# Minibinder variants against a bacterial ABM domain-containing protein

Target, a bacterial ABM domain-containing protein: MYLLQGKLLAKEGEREQLAAILLQAAALMEQAEGCRLYAVATQAADPYGVHITELWKDQSAHDASLNVAGVRELIMQAMPLLAEPPQKGQEYTVLGGLGI

Starting minibinder, 94 residues: MSEEELRRRKRELEKKVKLMAKAVEGMKRPGMMYAFVESVAEELKENLTAEEVEMALKGAEVFIEMLRRAIENGEFKSEEDRKEAEEILKELEQ

Backbone model:
């Protein structure tokens, strides 16, 4: 399985809107083949960062999620809200665990 | 925004989308950059509002920074593709 942890930095005042867009993307992942987890989170002490933790059957399933209806439109809406280019997400090979 | 200004901004966006699409073709794993370009290209086939054009142009500014990082990191299928992306970046920043 493929685990991805990423962080997006919102422009001043845009974190909540960015998070809302990512939660819409999470809802669309019900239609994505191989999505096991899509968690969107913020930290109270950081008014800019939105964190995403994703668990996929494999990397190919994650990459294919860009073709799920509505996802590209959400990316287009999110891009202008970013204070900087997305950080390179941390990618992991999953060895196992509870809930997976 | 005036109708004349909207037309000017749409032409700017059309030019940028063509350049961005060409840059993405050379990338190993364009991901979000590909999704952005495809979404904007599809929206341009329709009657865009001034707000939609402005949002797409702001997103293109972020795309440009992503492209710069991809060039620095060599995230291209070949060195020729990376060099082409450098030329595209120069045009996007004009």
């Amino acid at each position: 399985m493929y685990l991805l942890q990423g962080k997006l930095l919102a422009k001043e005042g845009e974190r909540e809107q960015l998070a809302a867009i990512l939660l819409q993307a999470a809802a669309l992942m019900e239609q994505a083949e191989g999505c096991r987890l899509y968690a969107v989170a913020t930290q109270a002490a950081d008014p800019y960062g939105v964190h995403i933790t994703e668990l996929w059957k494999d990397q190919s399933a994650h990459d294919a999620s860009l073709n799920v209806a509505g996802v590209r439109e959400l990316i287009m809406q999110a891009m202008p809200l970013l204070a900087e280019p997305p950080q390179k997400g941390q990618e992991y090979t999953v060895l196992g665990g509870l809930g997976i | 925004m005036s109708e004349e200004e909207l037309r000017r901004r749409k032409r700017e966006l059309e030019k940028k989308v063509k350049l961005m699409a060409k840059a993405v073709e050379g990338m190993k794993r364009p991901g979000m950059m590909y999704a952005f370009v495809e979404s904007v290209a599809e929206e341009l086939k329709e009657n865009l509002t001034a707000e939609e054009v402005e949002m797409a142009l702001k997103g293109a500014e972020v795309f440009i920074e992503m492209l710069r990082r991809a060039i620095e990191n060599g995230e291209f299928k070949s060195e020729e593709d990376r060099k082409e992306a450098e030329e595209i970046l120069k045009e996007l920043e004009q």

The site centers on a helical stretch of the target bearing R72 and the nonpolar I75, M76, M79 and P80, followed by a loop containing P85 and P86. Binder helix 2 lies against the helical stretch, while helix 3 covers target M79, P80 and the loop. From a binder loop, R29 forms salt bridges with target D63 and E91.

All structures and changes in binding described here are computed predictions, not measurements. Each candidate is made from the best design so far and compared with it.

## Helices 2 and 3 and the loop at position 29

E38D shortens an acidic residue of binder helix 2 that only grazes target R72. Predicted binding is stronger, and the mutation is carried forward. In a shifted pose, D38 forms a salt bridge with target R72 and rests against target L66, although binder R29 loses its bridge to target D63. The shorter side chain probably places its carboxylate better for pairing with the arginine.

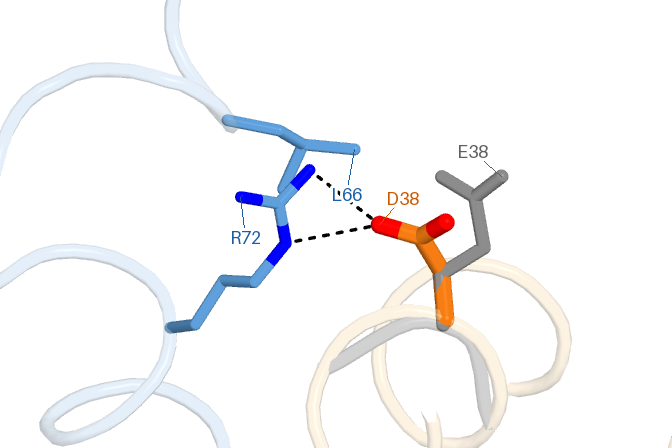
E38D with target L66 and R72, the old binder laid onto the new pose; the old side chain is gray, the new one orange and target residues blue. Here and below, any dashes link polar atoms that lie close in one sampled model; the discussion ignores those that don't recur across predictions.

A60Q enlarges a helix 3 alanine that has no steady contact with the target. The candidate is predicted to bind much more weakly. Q60 makes no steady contact either, but the pose moves, and binder M32 and S39 leave target L82 and I75, respectively. Glutamine may disturb the binder's own packing; the contacts do not settle the cause.

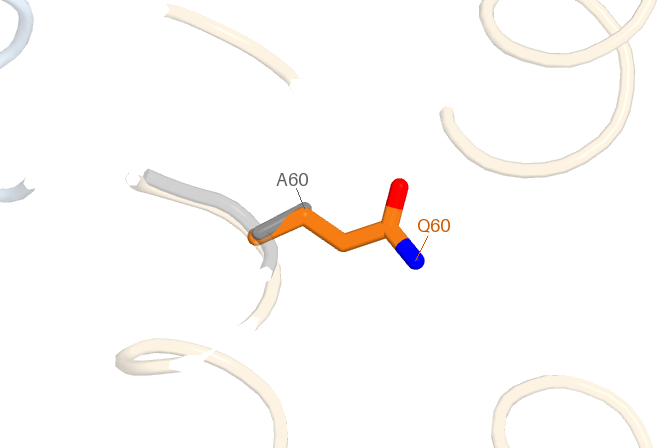
A60Q, with no target residue near enough to be drawn.

R29L and V62R are introduced together. Binder R29 lies against the like-charged target K88, and V62 in helix 3 covers target M79 and P80. Predicted binding weakens. L29 still touches K88, while R62 keeps M79, loses P80 and hydrogen-bonds to the backbone of target L82. Its charge also comes near target K11, a plausible penalty, though neither mutation is tested alone.

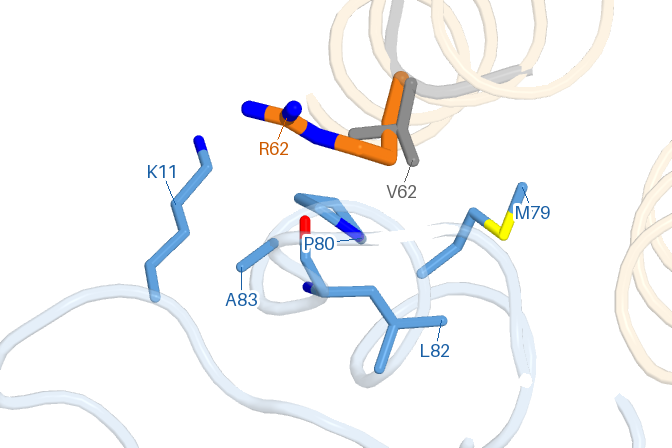
V62R with target K11, M79, P80, L82 and A83.

R69Y replaces a helix 3 arginine that rests on target P85. The result is weaker predicted binding. Tyrosine only brushes the proline, suggesting that its rigid ring cannot follow the path of the flexible arginine.

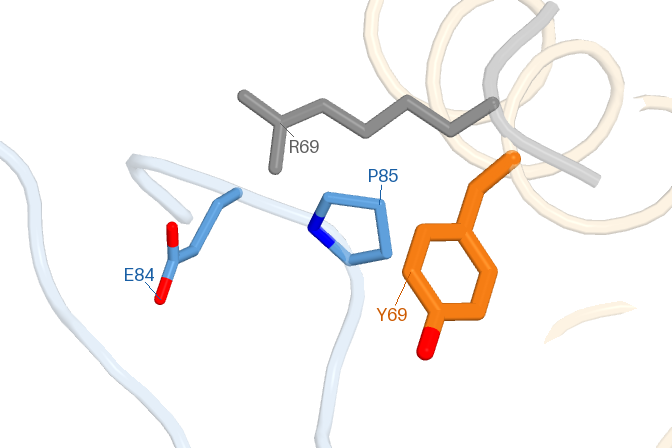
R69Y with target E84 and P85.

F36L removes a helix 2 aromatic ring that sits against target M79. Predicted binding is far weaker, and the binder cannot be placed reliably. Leucine is still hydrophobic, so the size or flat shape of the ring probably matters.

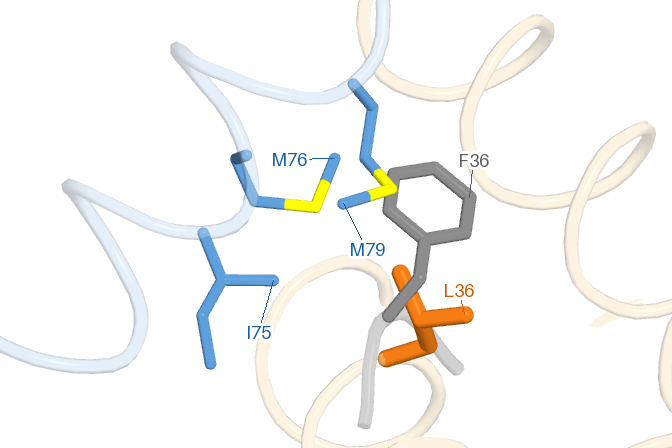
F36L with target I75, M76 and M79.

The next candidate combines R29E, reversing the charge beside target K88, with D38S, removing the carboxylate paired with target R72. It is predicted to bind more weakly. E29 forms a salt bridge with K88, whereas S38 offers R72 only a hydrogen bond and leaves target L66. The loss at binder position 38 may outweigh the new ion pair, but the effects are not separated.

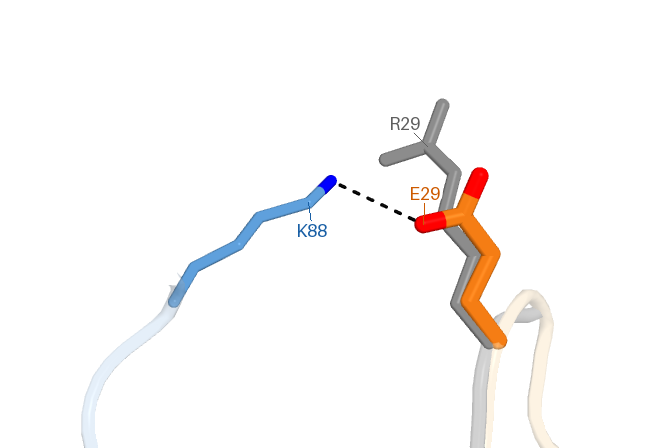
R29E with target K88, the old binder laid onto the new pose.

## Around target M76 and M79

G59L adds a side chain where binder helix 3 passes target M79 and P80 with scant contact. Predicted binding becomes much weaker. L59 reaches M79, but contacts from binder M32 to target L82 and from binder M55 to target M76 are among those lost. Glycine probably permits a close approach that leucine obstructs.

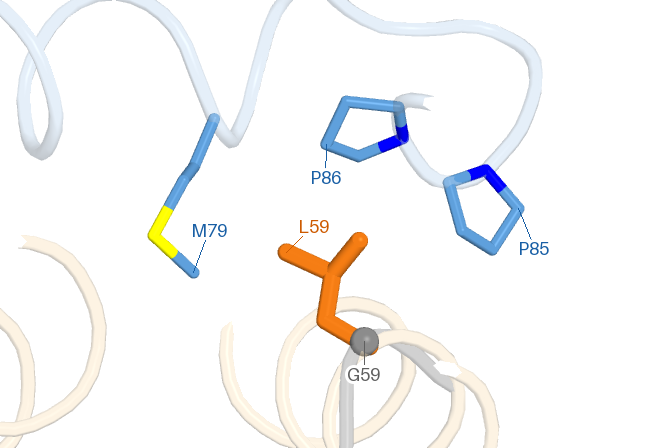
G59L with target M79, P85 and P86, the old binder laid onto the new pose.

M32L and F36V both alter helix 2, where M32 touches target M79, L82 and P86, and F36 also meets M79. The pair gives far weaker predicted binding, with no dependable placement of the binder. Given the F36L result, losing the ring could suffice, and the contribution of M32L is unknown.

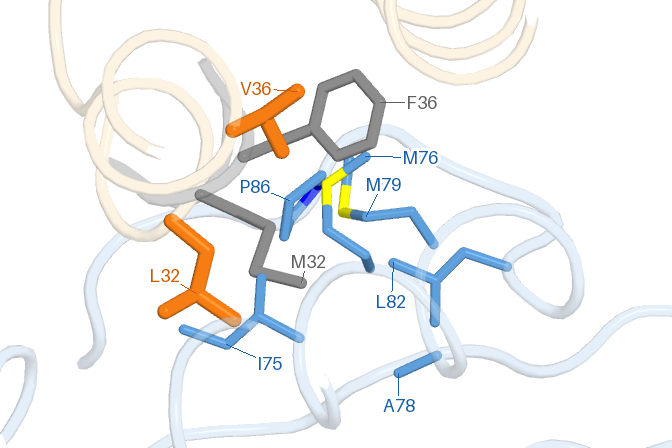
M32L and F36V with target I75, M76, M79, L82 and P86.

F36M exchanges the same ring, against target M79, for a flexible thioether chain. Binding is again predicted to be far weaker, and the pose is uncertain. Neither branched nor flexible nonpolar side chains appear to reproduce the fit of phenylalanine, whose aromatic face is well suited to a methionine partner.

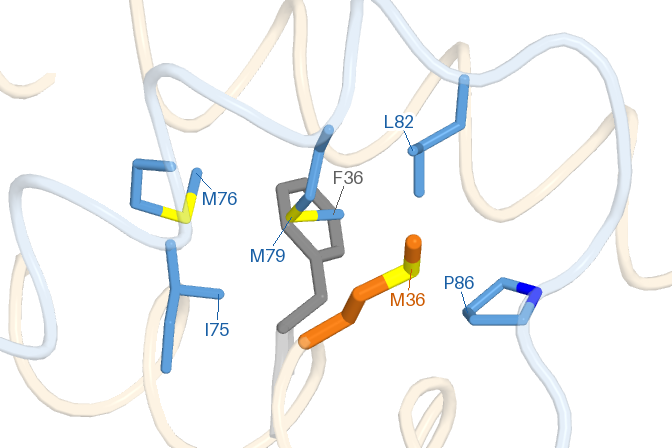
F36M with target I75, M76, M79, L82 and P86.

E43W and E52M remove binder carboxylates near target E73, from helix 2 and helix 3, respectively; E43 also leans on target M76. Predicted binding is much weaker. W43 touches both target residues and hydrogen-bonds to E73, M52 finds no steady partner, and the pose shifts. Accommodating the new side chains may cost more than is gained by relieving charge repulsion.

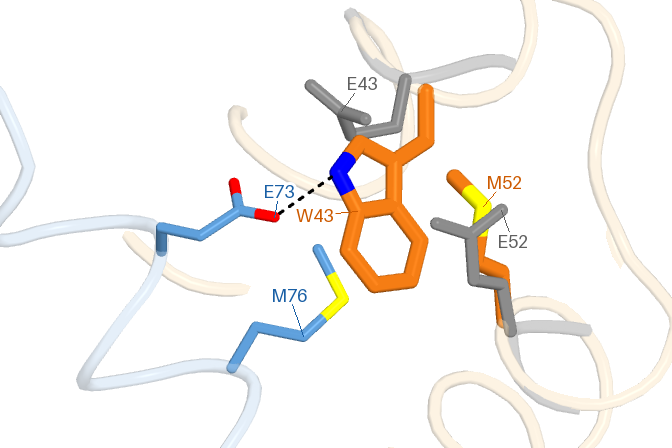
E43W and E52M with target E73 and M76, the old binder laid onto the new pose.

V40F enlarges a helix 2 valine in contact with target M76. This candidate has far weaker predicted binding and no trustworthy pose. A likely explanation is that the space against M76 accommodates valine but not a phenyl ring.

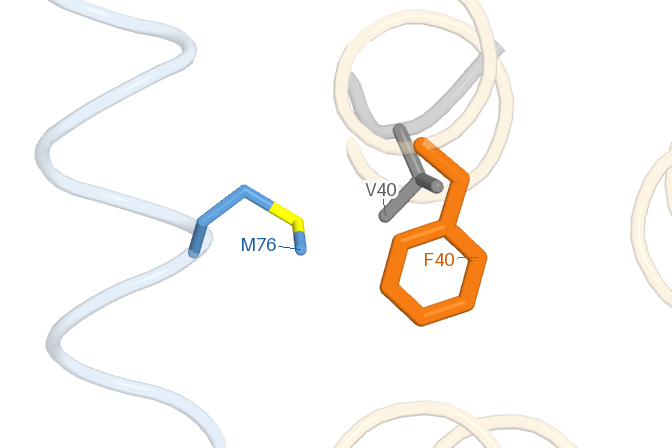
V40F with target M76.

## The target's proline loop and neighboring helix

E65K reverses the charge of a helix 3 residue that has no steady target contact in the best design so far. Predicted binding strengthens, and K65 is retained alongside D38. The lysine lies against target P85, and in the shifted pose binder R29 regains target Q59 and its salt bridge to target D63. Since K65 forms no salt bridge with the target, the benefit may come from its long aliphatic stem or from the repositioning.

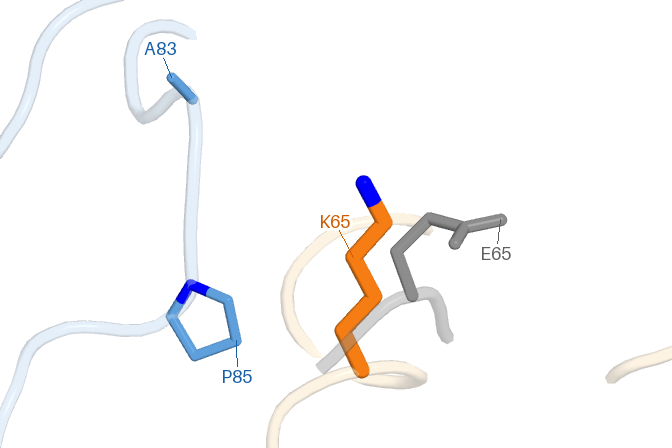
E65K with target A83 and P85.

G31S changes a binder loop glycine that skims target L66, and the accompanying R69E replaces an arginine now hydrogen-bonded to the backbone of target P86. Weaker binding is predicted. S31 remains marginal to the interface, while E69 touches target P85 without making that hydrogen bond. Glutamate cannot donate to a backbone carbonyl, which may contribute, although a cost from losing the glycine is also possible.

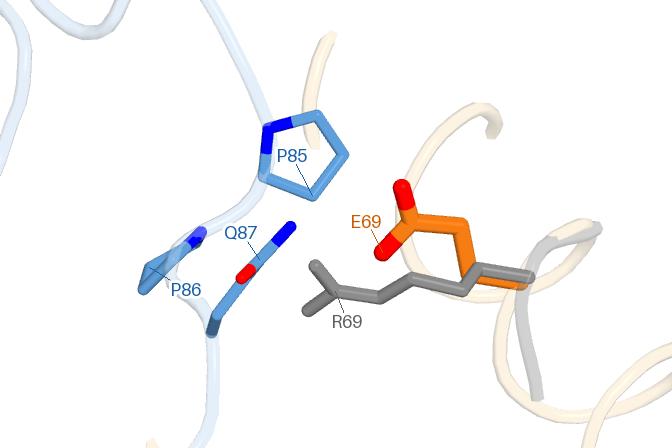
R69E with target P85, P86 and Q87.

S39A is paired with G59Y. Binder S39 in helix 2 contacts target R72 and M76, and G59 lies just within reach of target M79 and P80. Predicted binding is far weaker, and no reliable complex emerges. Crowding by tyrosine would agree with the G59L result, but this candidate alone cannot assign the loss.

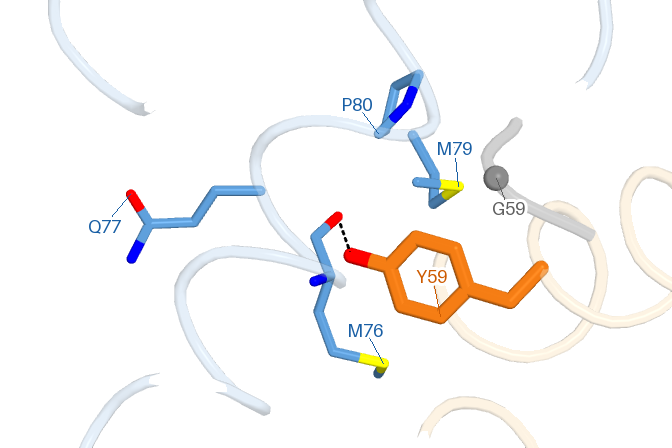
G59Y with target M76, Q77, M79 and P80.

## Binder positions 32 and 39

M32Y and M55V replace binder methionines, the first now against target I75, M79 and P86 and the second, in helix 3, against target P80. Together they weaken predicted binding. Y32 keeps I75 but trades M79 and P86 for target L66, and V55 hardly reaches target M76 or P80. Either a poorly fitting ring or the shortened side chain could be responsible.

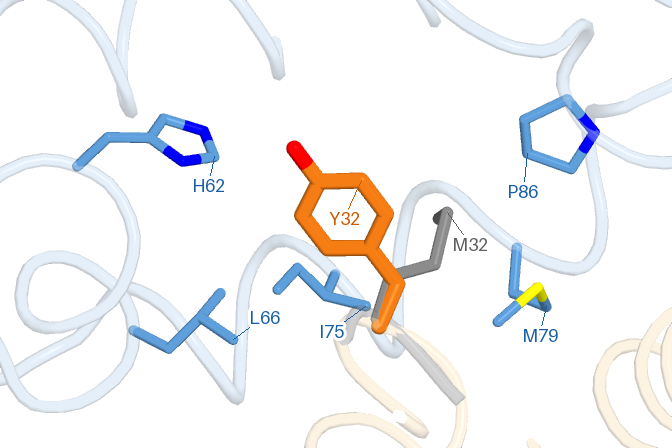
M32Y with target H62, L66, I75, M79 and P86.

M32I alters the same methionine, while R69N shortens the residue bonded to the backbone of target P86. Predicted binding is essentially unchanged, and neither mutation is kept. I32 retains target I75 and P86, and N69 makes only glancing contact with target P85. The lost contacts may be dispensable, or a gain at one position may offset a loss at the other.

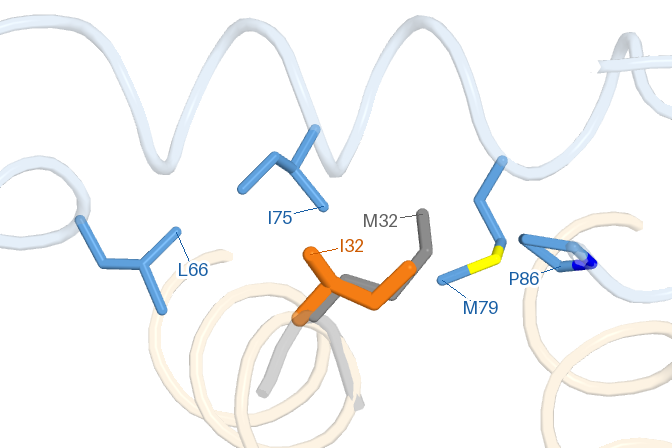
M32I with target L66, I75, M79 and P86.

M32V and S39A trim helix 2, where M32 meets target I75, M79 and P86, and S39 meets target R72 and M76. The candidate is predicted to bind more strongly, and both mutations are carried forward. V32 keeps only I75, and A39 has the same partners as serine, so the contacts do not explain the gain. Alanine may stabilize the helix, and smaller side chains may seat it more easily, but neither mutation is isolated. The result also points to G59Y as the likelier cause of the earlier loss with S39A.

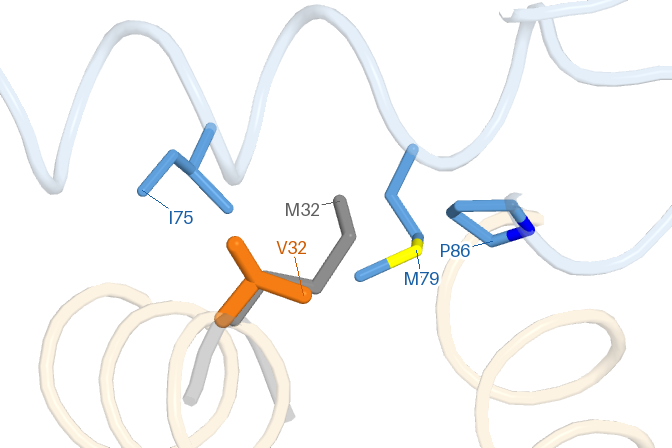
M32V with target I75, M79 and P86.

A39W puts an indole in place of the methyl group lying against target R72 and M76. Predicted binding is much weaker. W39 keeps both partners and adds target E73, but binder Y34, A35 and V40 lose target R72, I75 and M76, respectively. The large ring probably wedges helix 2 away from the surface.

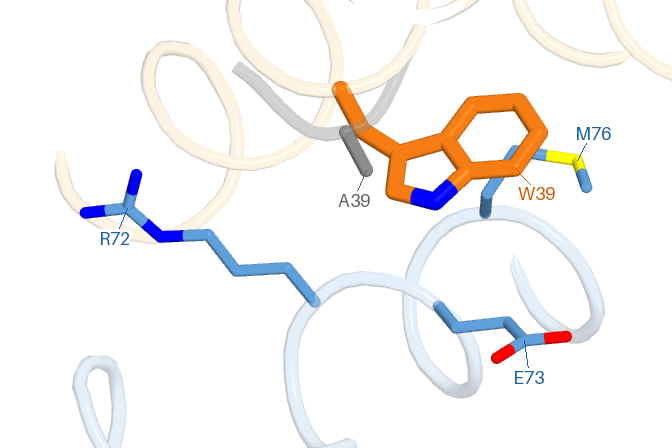
A39W with target R72, E73 and M76.

## The interface as a whole

The best design overall carries M32V, E38D, S39A and E65K. Its predicted binding is far stronger than that of the starting design, and its interface is modelled with confidence.

Final sequence: MSEEELRRRKRELEKKVKLMAKAVEGMKRPGVMYAFVDAVAEELKENLTAEEVEMALKGAEVFIKMLRRAIENGEFKSEEDRKEAEEILKELEQ

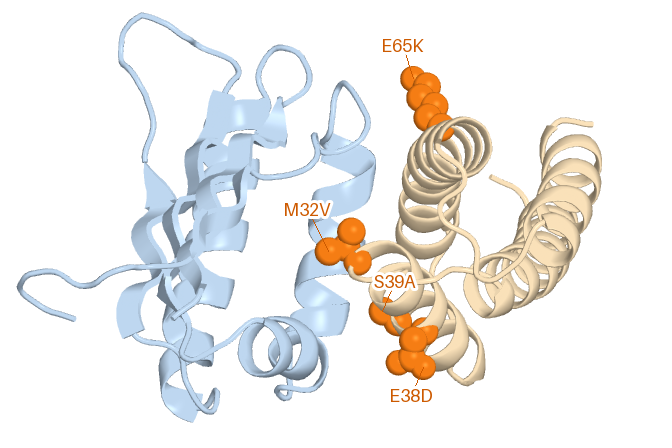
The final complex, with the target pale blue, the binder pale orange and side chains that differ from the start as orange spheres.

The predictions favor a closely fitted nonpolar core over target I75, M76, M79 and P80. On the binder, this means phenylalanine at 36, glycine at 59, valine at 40 and 62, and the compact combination of V32 and A39. Around that core, they favor a short acid at binder position 38 to pair with target R72, with binder R29 reaching target D63 and E91. The long, flexible binder residues K65, M66 and R69 cover the target's proline loop.

The changes to avoid, by these predictions, are removing the ring at binder position 36 and adding bulk at 39, 40, 59 or 60. On this surface, a new contact made by a larger side chain often comes at the expense of the fit around it.